Side-chain substitutions in a minibinder against a MarR family regulator

The site on this target, a putative MarR family transcriptional regulator from Actinomycetes, poses a mixed chemical problem. Its leucine, tyrosine and tryptophan side chains offer nonpolar surface, but arginines border one part of it and aspartates another. A binder has to cover the oily surface while accommodating charges of both signs.

Target sequence: MRRFQRQLKLLYRRVRRERPATEGRPLTDLQMLAALDRAAEPLRPSELADELDMARSNVASTLRSLEADGLIERRGDPTDGRKAFITISDSGRRMVTVARRGWLAWLQHAIDDELTAEEQDILLRAADLMQRLSELPESAALPR

Starting binder sequence: MDDGDDEEERERELEELREAAEKVLAEAFDKEIAFEARGDGDDDDDKILIILFLFLLFAVSSIIYKRLKNS

In silico complex, binder last:
């Protein structure tokens, strides 16, 4: 077990090392855009701060920068920004989409280029096995 | 060619798989960037393993998508 955990952590660190540059943006910019893109409905700045576990002053500063770049939109009370609702703009959504795809592009290409079709089948077979376990019948027959 | 319903159904199944894979990608990205932004590094093995699992789930979904598209 400990060997497998180490192997997984080595792979994780390699994927992280191959991550493309964030175009000079702090990671918190992308984190906030990603949260807005994921949200089912517009968020207030306080809700965004709570969801991301970020200080409200940091959220306010980041939102001002993103708004200045056209990556978010504010709607609602123009006289009190704390009551406004925040949505991601089309440009912001595009930026998050590109960032997400670029983040794992190395892993996708490595699988395609460095693993044989048979080795890729091992990955698919593991997924099949996980599905079989998830579909096992209810085990209430052995309550002890 | 002669059966637009089959092609439309196949296109719909591919789009559903693509959307599911995009959700996994989004979850993986969001967890990784939150983990990185906090500067925790390697001090939370459970989060690292969860993030890698999501990376691999996305990779597997991509393999399935390519094979379904080519079938």
């Amino acid at each position: 077990m400990r060997r497998f955990q180490r192997q997984l952590k080595l792979l994780y660190r390699r994927v992280r090392r191959e991550r493309p540059a964030t175009e000079g943006r702090p990671l918190t910019d992308l984190q906030m855009l990603a949260a807005l893109d994921r949200a089912a409905e517009p968020l207030r700045p306080s809700e965004l701060a709570d969801e991301l576990d970020m200080a409200r002053s940091n959220v306010a500063s980041t939102l001002r920068s993103l708004e200045a770049d056209g990556l978010i939109e504010r709607r609602g009370d123009p006289t009190d920004g704390r009551k406004a609702f925040i949505t991601i703009s089309d440009s912001g959504r595009r930026m998050v989409t590109v960032a997400r795809r670029g983040w794992l592009a190395w892993l996708q290409h490595a699988i395609d280029d460095e693993l044989t079709a048979e080795e890729q089948d091992i990955l698919l077979r593991a997924a099949d096995l996980m599905q079989r376990l998830s579909e096992l019948p209810e085990s209430a027959a052995l309550p002890r | 060619m002669d059966d637009g319903d089959d092609e439309e159904e196949r296109e719909r199944e591919l789009e559903e798989l693509r959307e599911a894979a995009e959700k996994v990608l989004a979850e993986a990205f969001d967890k990784e960037i939150a983990f990185e932004a906090r500067g925790d590094g390697d001090d939370d093995d459970d989060k690292i393993l969860i993030i890698l699992f999501l990376f691999l789930l996305f990779a597997v979904s991509s393999i399935i998508y390519k094979r379904l598209k080519n079938s």

The 71-residue binder meets the target with two helices joined by a loop. All structures and outcomes here are computed, and none is confirmed by experiment. Each design is made from, and compared with, the best one so far, called the baseline.

(1) E32T in helix 1 and L49E in helix 2 are together predicted to weaken binding. The binder's Glu32 hydrogen-bonds to target Tyr12, forms a salt bridge with Arg19 and lies against Trp103, and the shorter threonine keeps only the tryptophan contact. Position 49 trades target Leu8 for Gln5. The lost polar links are a plausible cost, although the two substitutions cannot be separated.

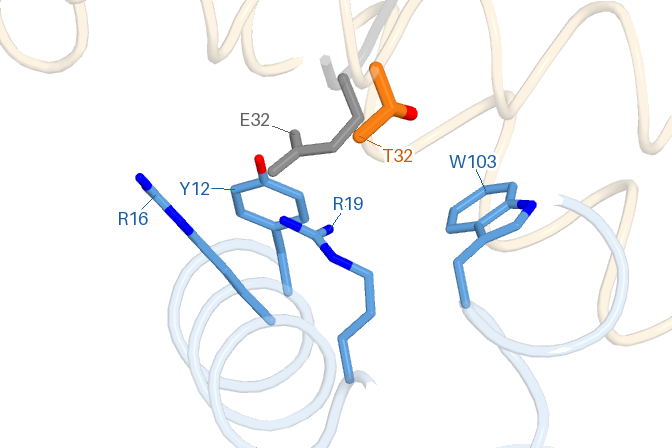
E32T beside target Tyr12, Arg19 and Trp103, with the old side chain in gray, the new in orange and target residues in blue. The close-ups each come from a single predicted structure, whose polar contacts are dashed; some don't hold up in repeat predictions, and the text doesn't count them.

(2) With E32L and the helix 2 substitution L56H, predicted affinity falls. The binder cannot be placed reliably, so its new contacts are unknown. Leucine cannot reproduce the glutamate's polar bonds to target Tyr12 and Arg19, and histidine puts a polar ring where the binder's Leu56 grazes target Leu11. Either could contribute.

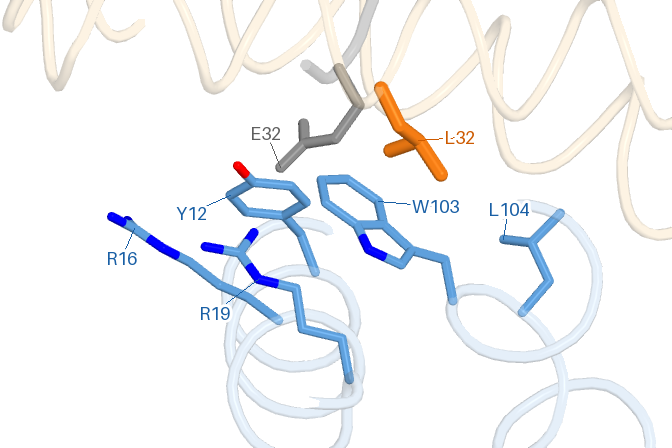
E32L with target Tyr12, Arg16, Arg19 and Trp103.

(3) F29M with L52Y comes out far behind in the prediction. In the baseline, Phe29 of helix 1 nestles among target Leu30, Ala34, Ala99, Arg100 and Trp103, while Leu52 of helix 2 meets target Leu8, Leu11 and Tyr12. No dependable complex emerges, but methionine may fill the ring's pocket poorly, and tyrosine may be too bulky at position 52.

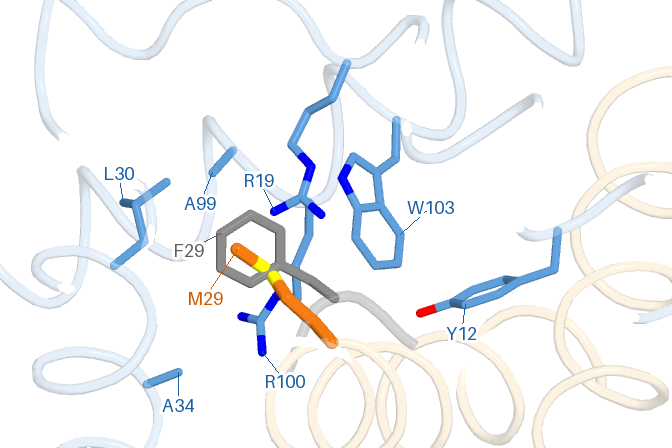
F29M among target Leu30, Ala34, Ala99, Arg100 and Trp103.

(4) L52E and F58R, both in helix 2, decrease predicted affinity sharply. Each puts a charge in place of a nonpolar contact: position 52 faces target Leu8 and Leu11, and the binder's Phe58 rests on target Leu104 and Gln108. The new arrangement is uncertain, but the cost of stripping water from charged groups is a likely explanation.

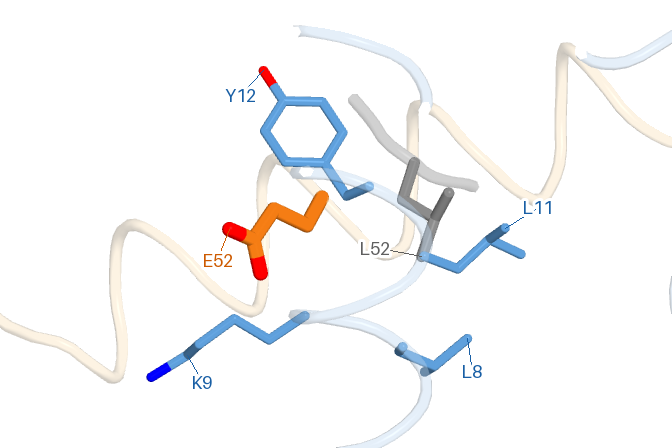
L52E near target Leu8, Lys9, Leu11 and Tyr12.

(5) Combining E22Y in helix 1 with R67Q in helix 2 is predicted to weaken binding. The binder's Glu22 pairs with target Arg101, and its Arg67 pairs with target Asp121 while leaning on Leu124. Neutral replacements cannot form these salt bridges, which may explain the decline, though the modelled complex is too uncertain to confirm it.

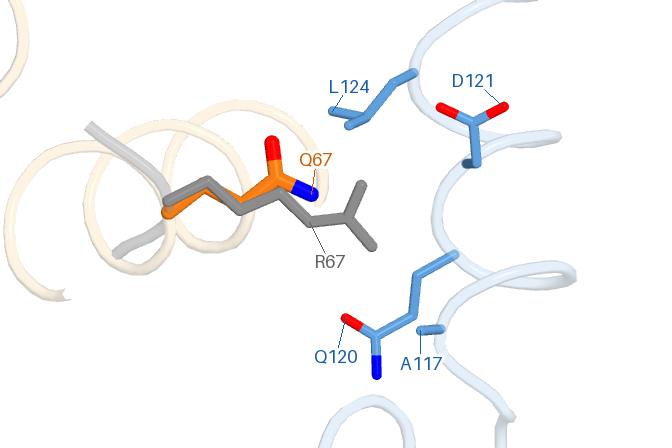
R67Q with target Ala117, Gln120, Asp121 and Leu124.

(6) With L25R in helix 1 and F55M in helix 2, predicted affinity rises greatly. Arg25 keeps the leucine's contacts with target Arg100, Arg101 and Leu104, reaches Trp103 and hydrogen-bonds to the Arg101 backbone. The binder's Met55 touches target Tyr12, Val15 and Leu104, as the phenylalanine does. The arginine's reach, the methionine's flexibility or both apparently outweigh the nearby like charge of Arg101 and the loss of its salt bridge to binder Glu22. Both substitutions enter the baseline.

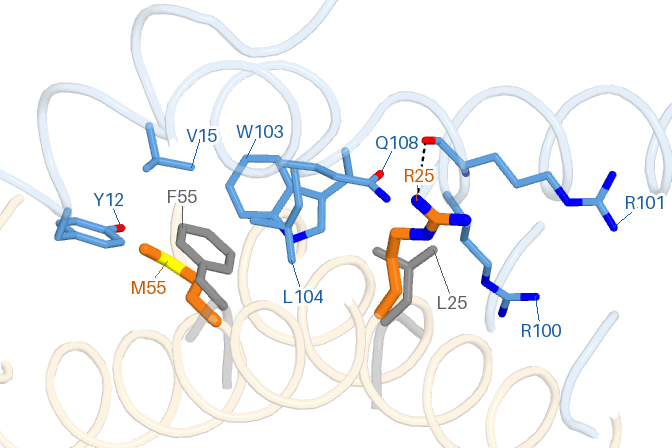
F55M and L25R with target Tyr12, Val15, Arg100, Arg101, Trp103 and Leu104.

(7) A28S and L52G are predicted to strengthen binding. In helix 1, Ala28 only brushes target Trp103, whereas serine hydrogen-bonds to it. Glycine gives up most of the leucine's contact with target Leu8 and Tyr12, but nearby the binder's Ile48 gains target Lys9 and its Leu49 gains target Gln5 and Leu8. The new bond may help, and removing bulk may let helix 2 settle more closely. Both substitutions are carried forward.

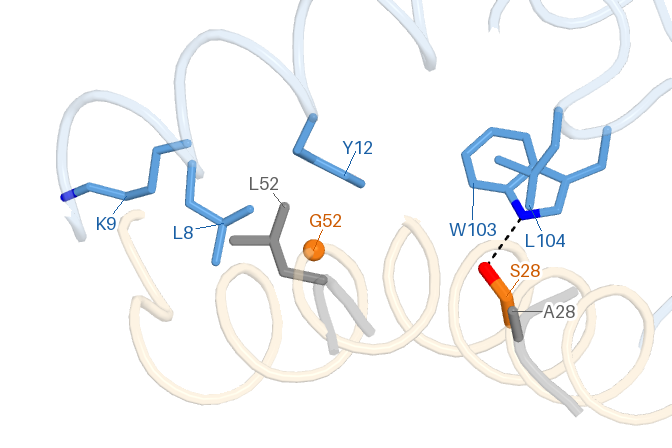
L52G and A28S with target Leu8, Lys9, Tyr12 and Trp103.

(8) Predicted affinity falls steeply with F35L and F58H. In helix 1, Phe35 lies against target Tyr12, while leucine finds no lasting contact. The binder's His58 stays on target Leu104 and Gln108 and adds a hydrogen bond to the latter, yet binder Arg25 loses its backbone bond and its contacts with target Trp103 and Leu104. Added hydrogen bonding seems not to repay the disrupted packing.

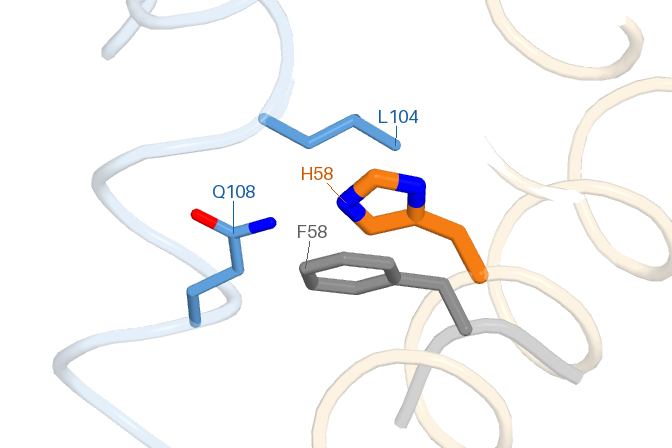
F58H beside target Leu104 and Gln108.

(9) E11Q and F53L leave predicted affinity essentially unchanged. Position 11 in helix 1 has no consistent target partner in either form. In helix 2, Leu53 meets target Leu8 more fully than the phenylalanine does, without evident benefit, and the baseline stands.

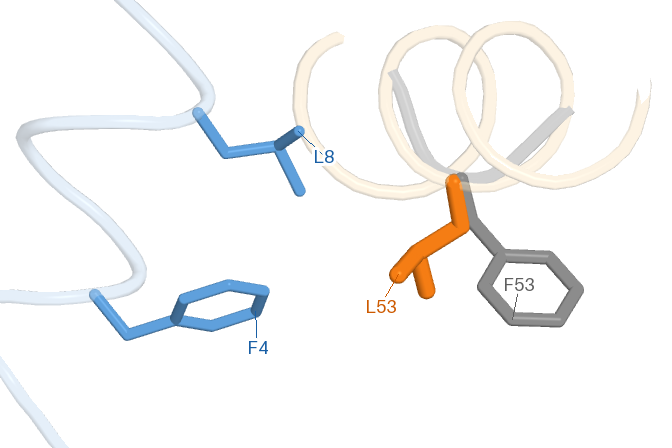
F53L beside target Phe4 and Leu8.

(10) The design with A34P and A59R comes out far behind in the prediction. Ala34 in helix 1 lightly touches target Gln31, and Ala59 in helix 2 just reaches target Ile111. No trustworthy arrangement results, but proline may distort its helix, and a large, charged arginine may not fit beside the isoleucine.

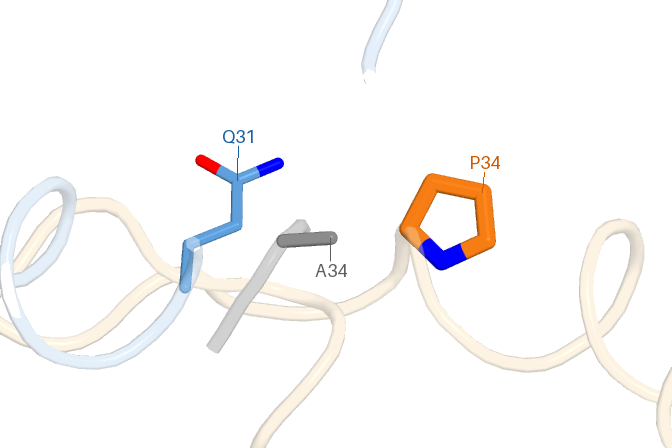
A34P near target Gln31, with the variant laid onto the baseline's pose.

(11) D43S with I63L finishes about level with the baseline in the prediction. Position 43, in the loop, has no stable target contact before or after. In helix 2, Leu63 preserves the isoleucine's contacts with target Ile111, Gln120, Leu123 and Leu124, suggesting that either branched side chain suits this patch. Neither substitution is kept.

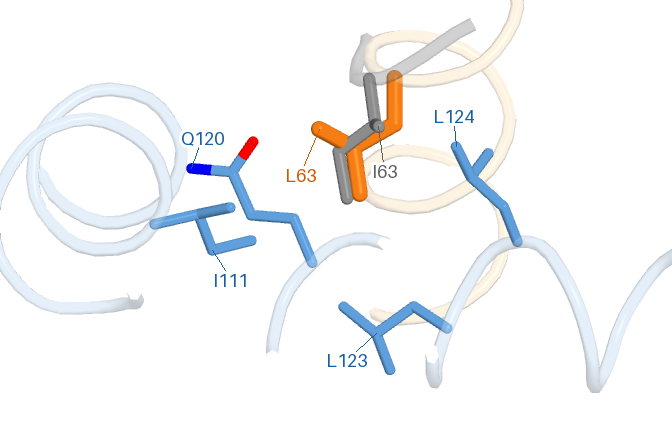
I63L among target Ile111, Gln120, Leu123 and Leu124.

(12) L56Y and V60I, both in helix 2, make little difference to predicted affinity. Tyr56 leaves target Leu8 for Leu123 and Met130 and hydrogen-bonds to the backbones of Leu123 and Ala127. The binder's Ile60 firms up contact with target Leu123 and Leu124. Packing lost elsewhere, on target Leu8 and Lys9, may offset these gains, and the baseline is retained.

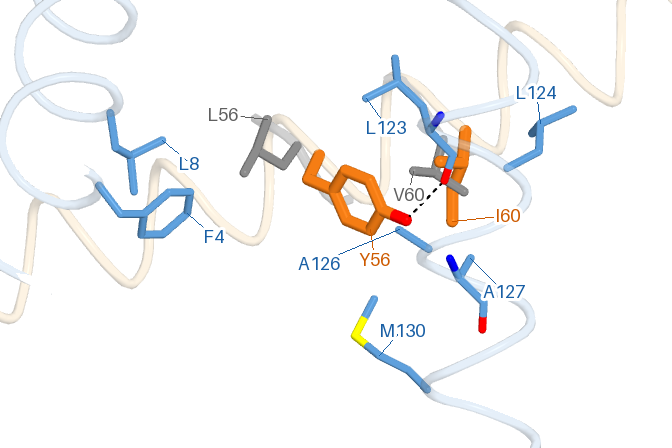
L56Y and V60I with target Leu8, Leu123, Leu124, Ala127 and Met130.

(13) D30L and F35M in helix 1 are predicted to weaken binding severely. The binder's Asp30 forms salt bridges with target Arg38 and Arg100, which leucine cannot do, and methionine replaces the ring that meets target Tyr12. Both losses are plausible causes, although the binder's placement is unresolved.

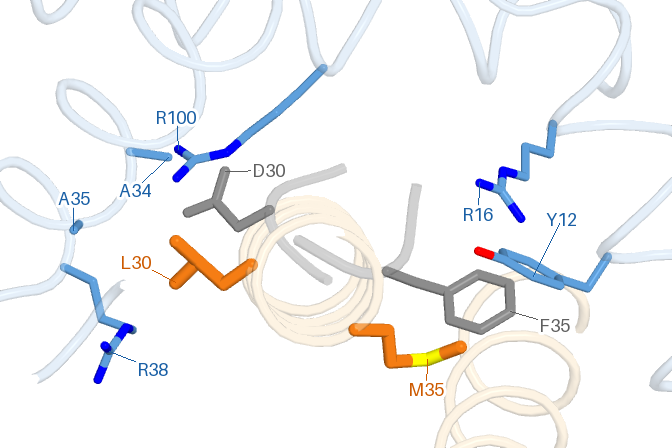
D30L and F35M with target Tyr12, Arg38 and Arg100.

(14) With I51L and I63K in helix 2, predicted affinity decreases greatly. Position 51 still touches target Tyr12. The binder's Lys63 gains a salt bridge to target Asp112 and a hydrogen bond to Gln120, but abandons Leu123 and Leu124. Covering those leucines may be worth more than the new polar links, though I51L could share the cost.

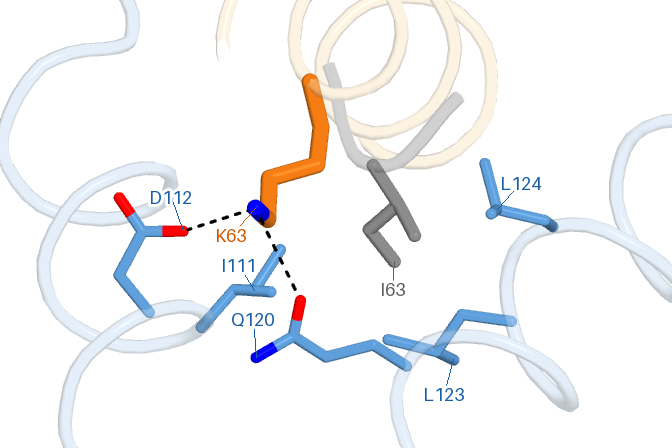
I63K with target Ile111, Asp112, Gln120, Leu123 and Leu124.

(15) R25F and F29W put the design far behind in the prediction. Phe25 retains target Trp103 and Leu104 but loses Arg100 and Arg101, including the backbone hydrogen bond. The binder's Trp29 keeps the phenylalanine's partners and adds target Leu30. The missing arginine contacts may be responsible, or the larger ring may shift the fit of helix 1.

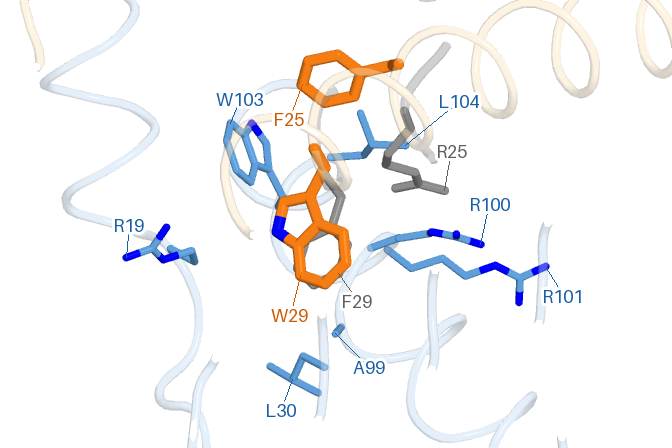
R25F and F29W with target Leu30, Arg100, Arg101, Trp103 and Leu104.

(16) Predicted affinity holds roughly steady with G52A and S62M in helix 2. Ala52 restores contact with target Leu8, while the binder's Met62 exchanges a hydrogen bond to target Gln108 for packing against it. A methyl group appears tolerable at position 52, unless opposing effects cancel. The baseline stays as it is.

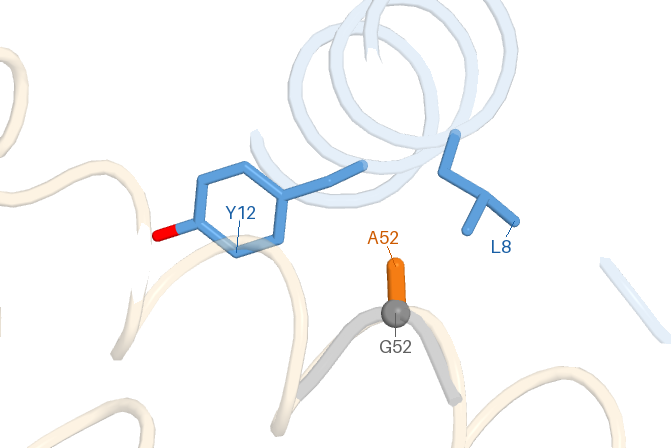
G52A beside target Leu8 and Tyr12.

(17) D43L together with L56N is predicted to weaken binding greatly. The loop's Asp43 has no regular target partner, whereas the binder's Leu56 lies against target Leu8. Without a credible new complex, the cause is unclear. A small polar amide may suit the surroundings of position 56 poorly, or leucine may alter the acidic loop.

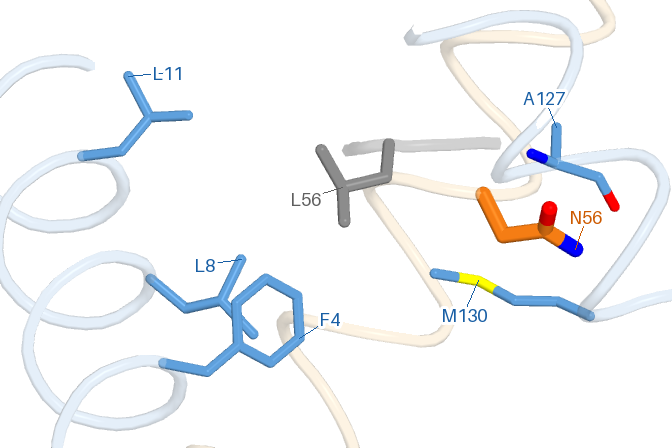
L56N near target Phe4, Leu8, Leu11, Ala127 and Met130.

(18) L49Q and I51L in helix 2 lower predicted affinity. Leu49 sits against target Gln5 and Leu8, but glutamine only skims Gln5, and the binder's Asp45 stops packing against target Lys9. Position 51 again keeps target Tyr12. The contacts point toward position 49, though I51L is never tested alone.

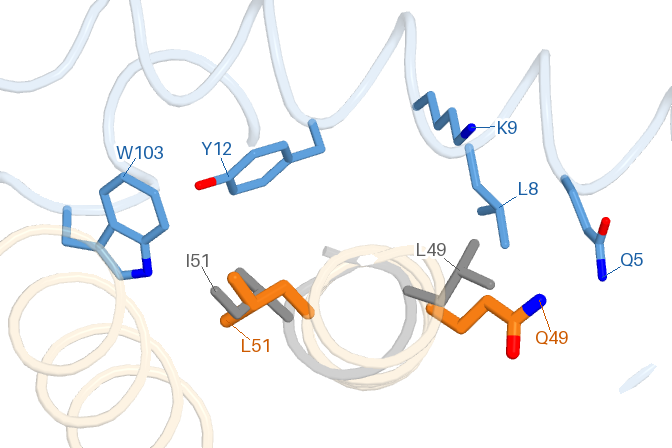
L49Q and I51L with target Gln5, Leu8, Lys9 and Tyr12.

Design 7 is the best overall. It carries L25R, A28S, L52G and F55M, has a confidently modelled interface and comes out far ahead of the starting binder in the prediction.

Final binder sequence: MDDGDDEEERERELEELREAAEKVRAESFDKEIAFEARGDGDDDDDKILIIGFLMLLFAVSSIIYKRLKNS

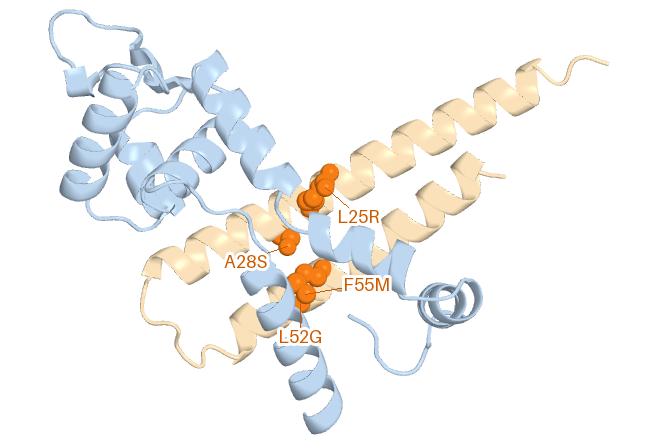
The whole final complex, with the target in pale blue, the binder in pale orange and side chains that differ from the start as orange spheres.

Because the substitutions come in pairs, preferences at single positions remain inferences. On helix 1, the predictions favor arginine at 25 and serine at 28, which hydrogen-bond to the target's Arg101 backbone and to Trp103, respectively. They favor phenylalanine at 29 and 35, against target Trp103 and Tyr12. Acidic residues suit the basic border, with binder Asp30 facing target Arg38 and Arg100, and binder Glu32 and the unvaried Glu36 facing target Arg19.

On helix 2, the predictions favor mostly nonpolar side chains: leucine at 49, glycine or alanine at 52, methionine at 55, leucine or tyrosine at 56, phenylalanine at 58, and isoleucine or leucine at 63. The binder's Lys66 and Arg67 complete the interface by pairing with target Asp112 and Asp121. The predictions disfavor designs that remove the acids at 30 or 32, place a large ring or a charge at 52, or pair a helical proline with bulk at 59. They also disfavor charged or strongly polar groups on the nonpolar face of helix 2, even where these add a hydrogen bond or salt bridge.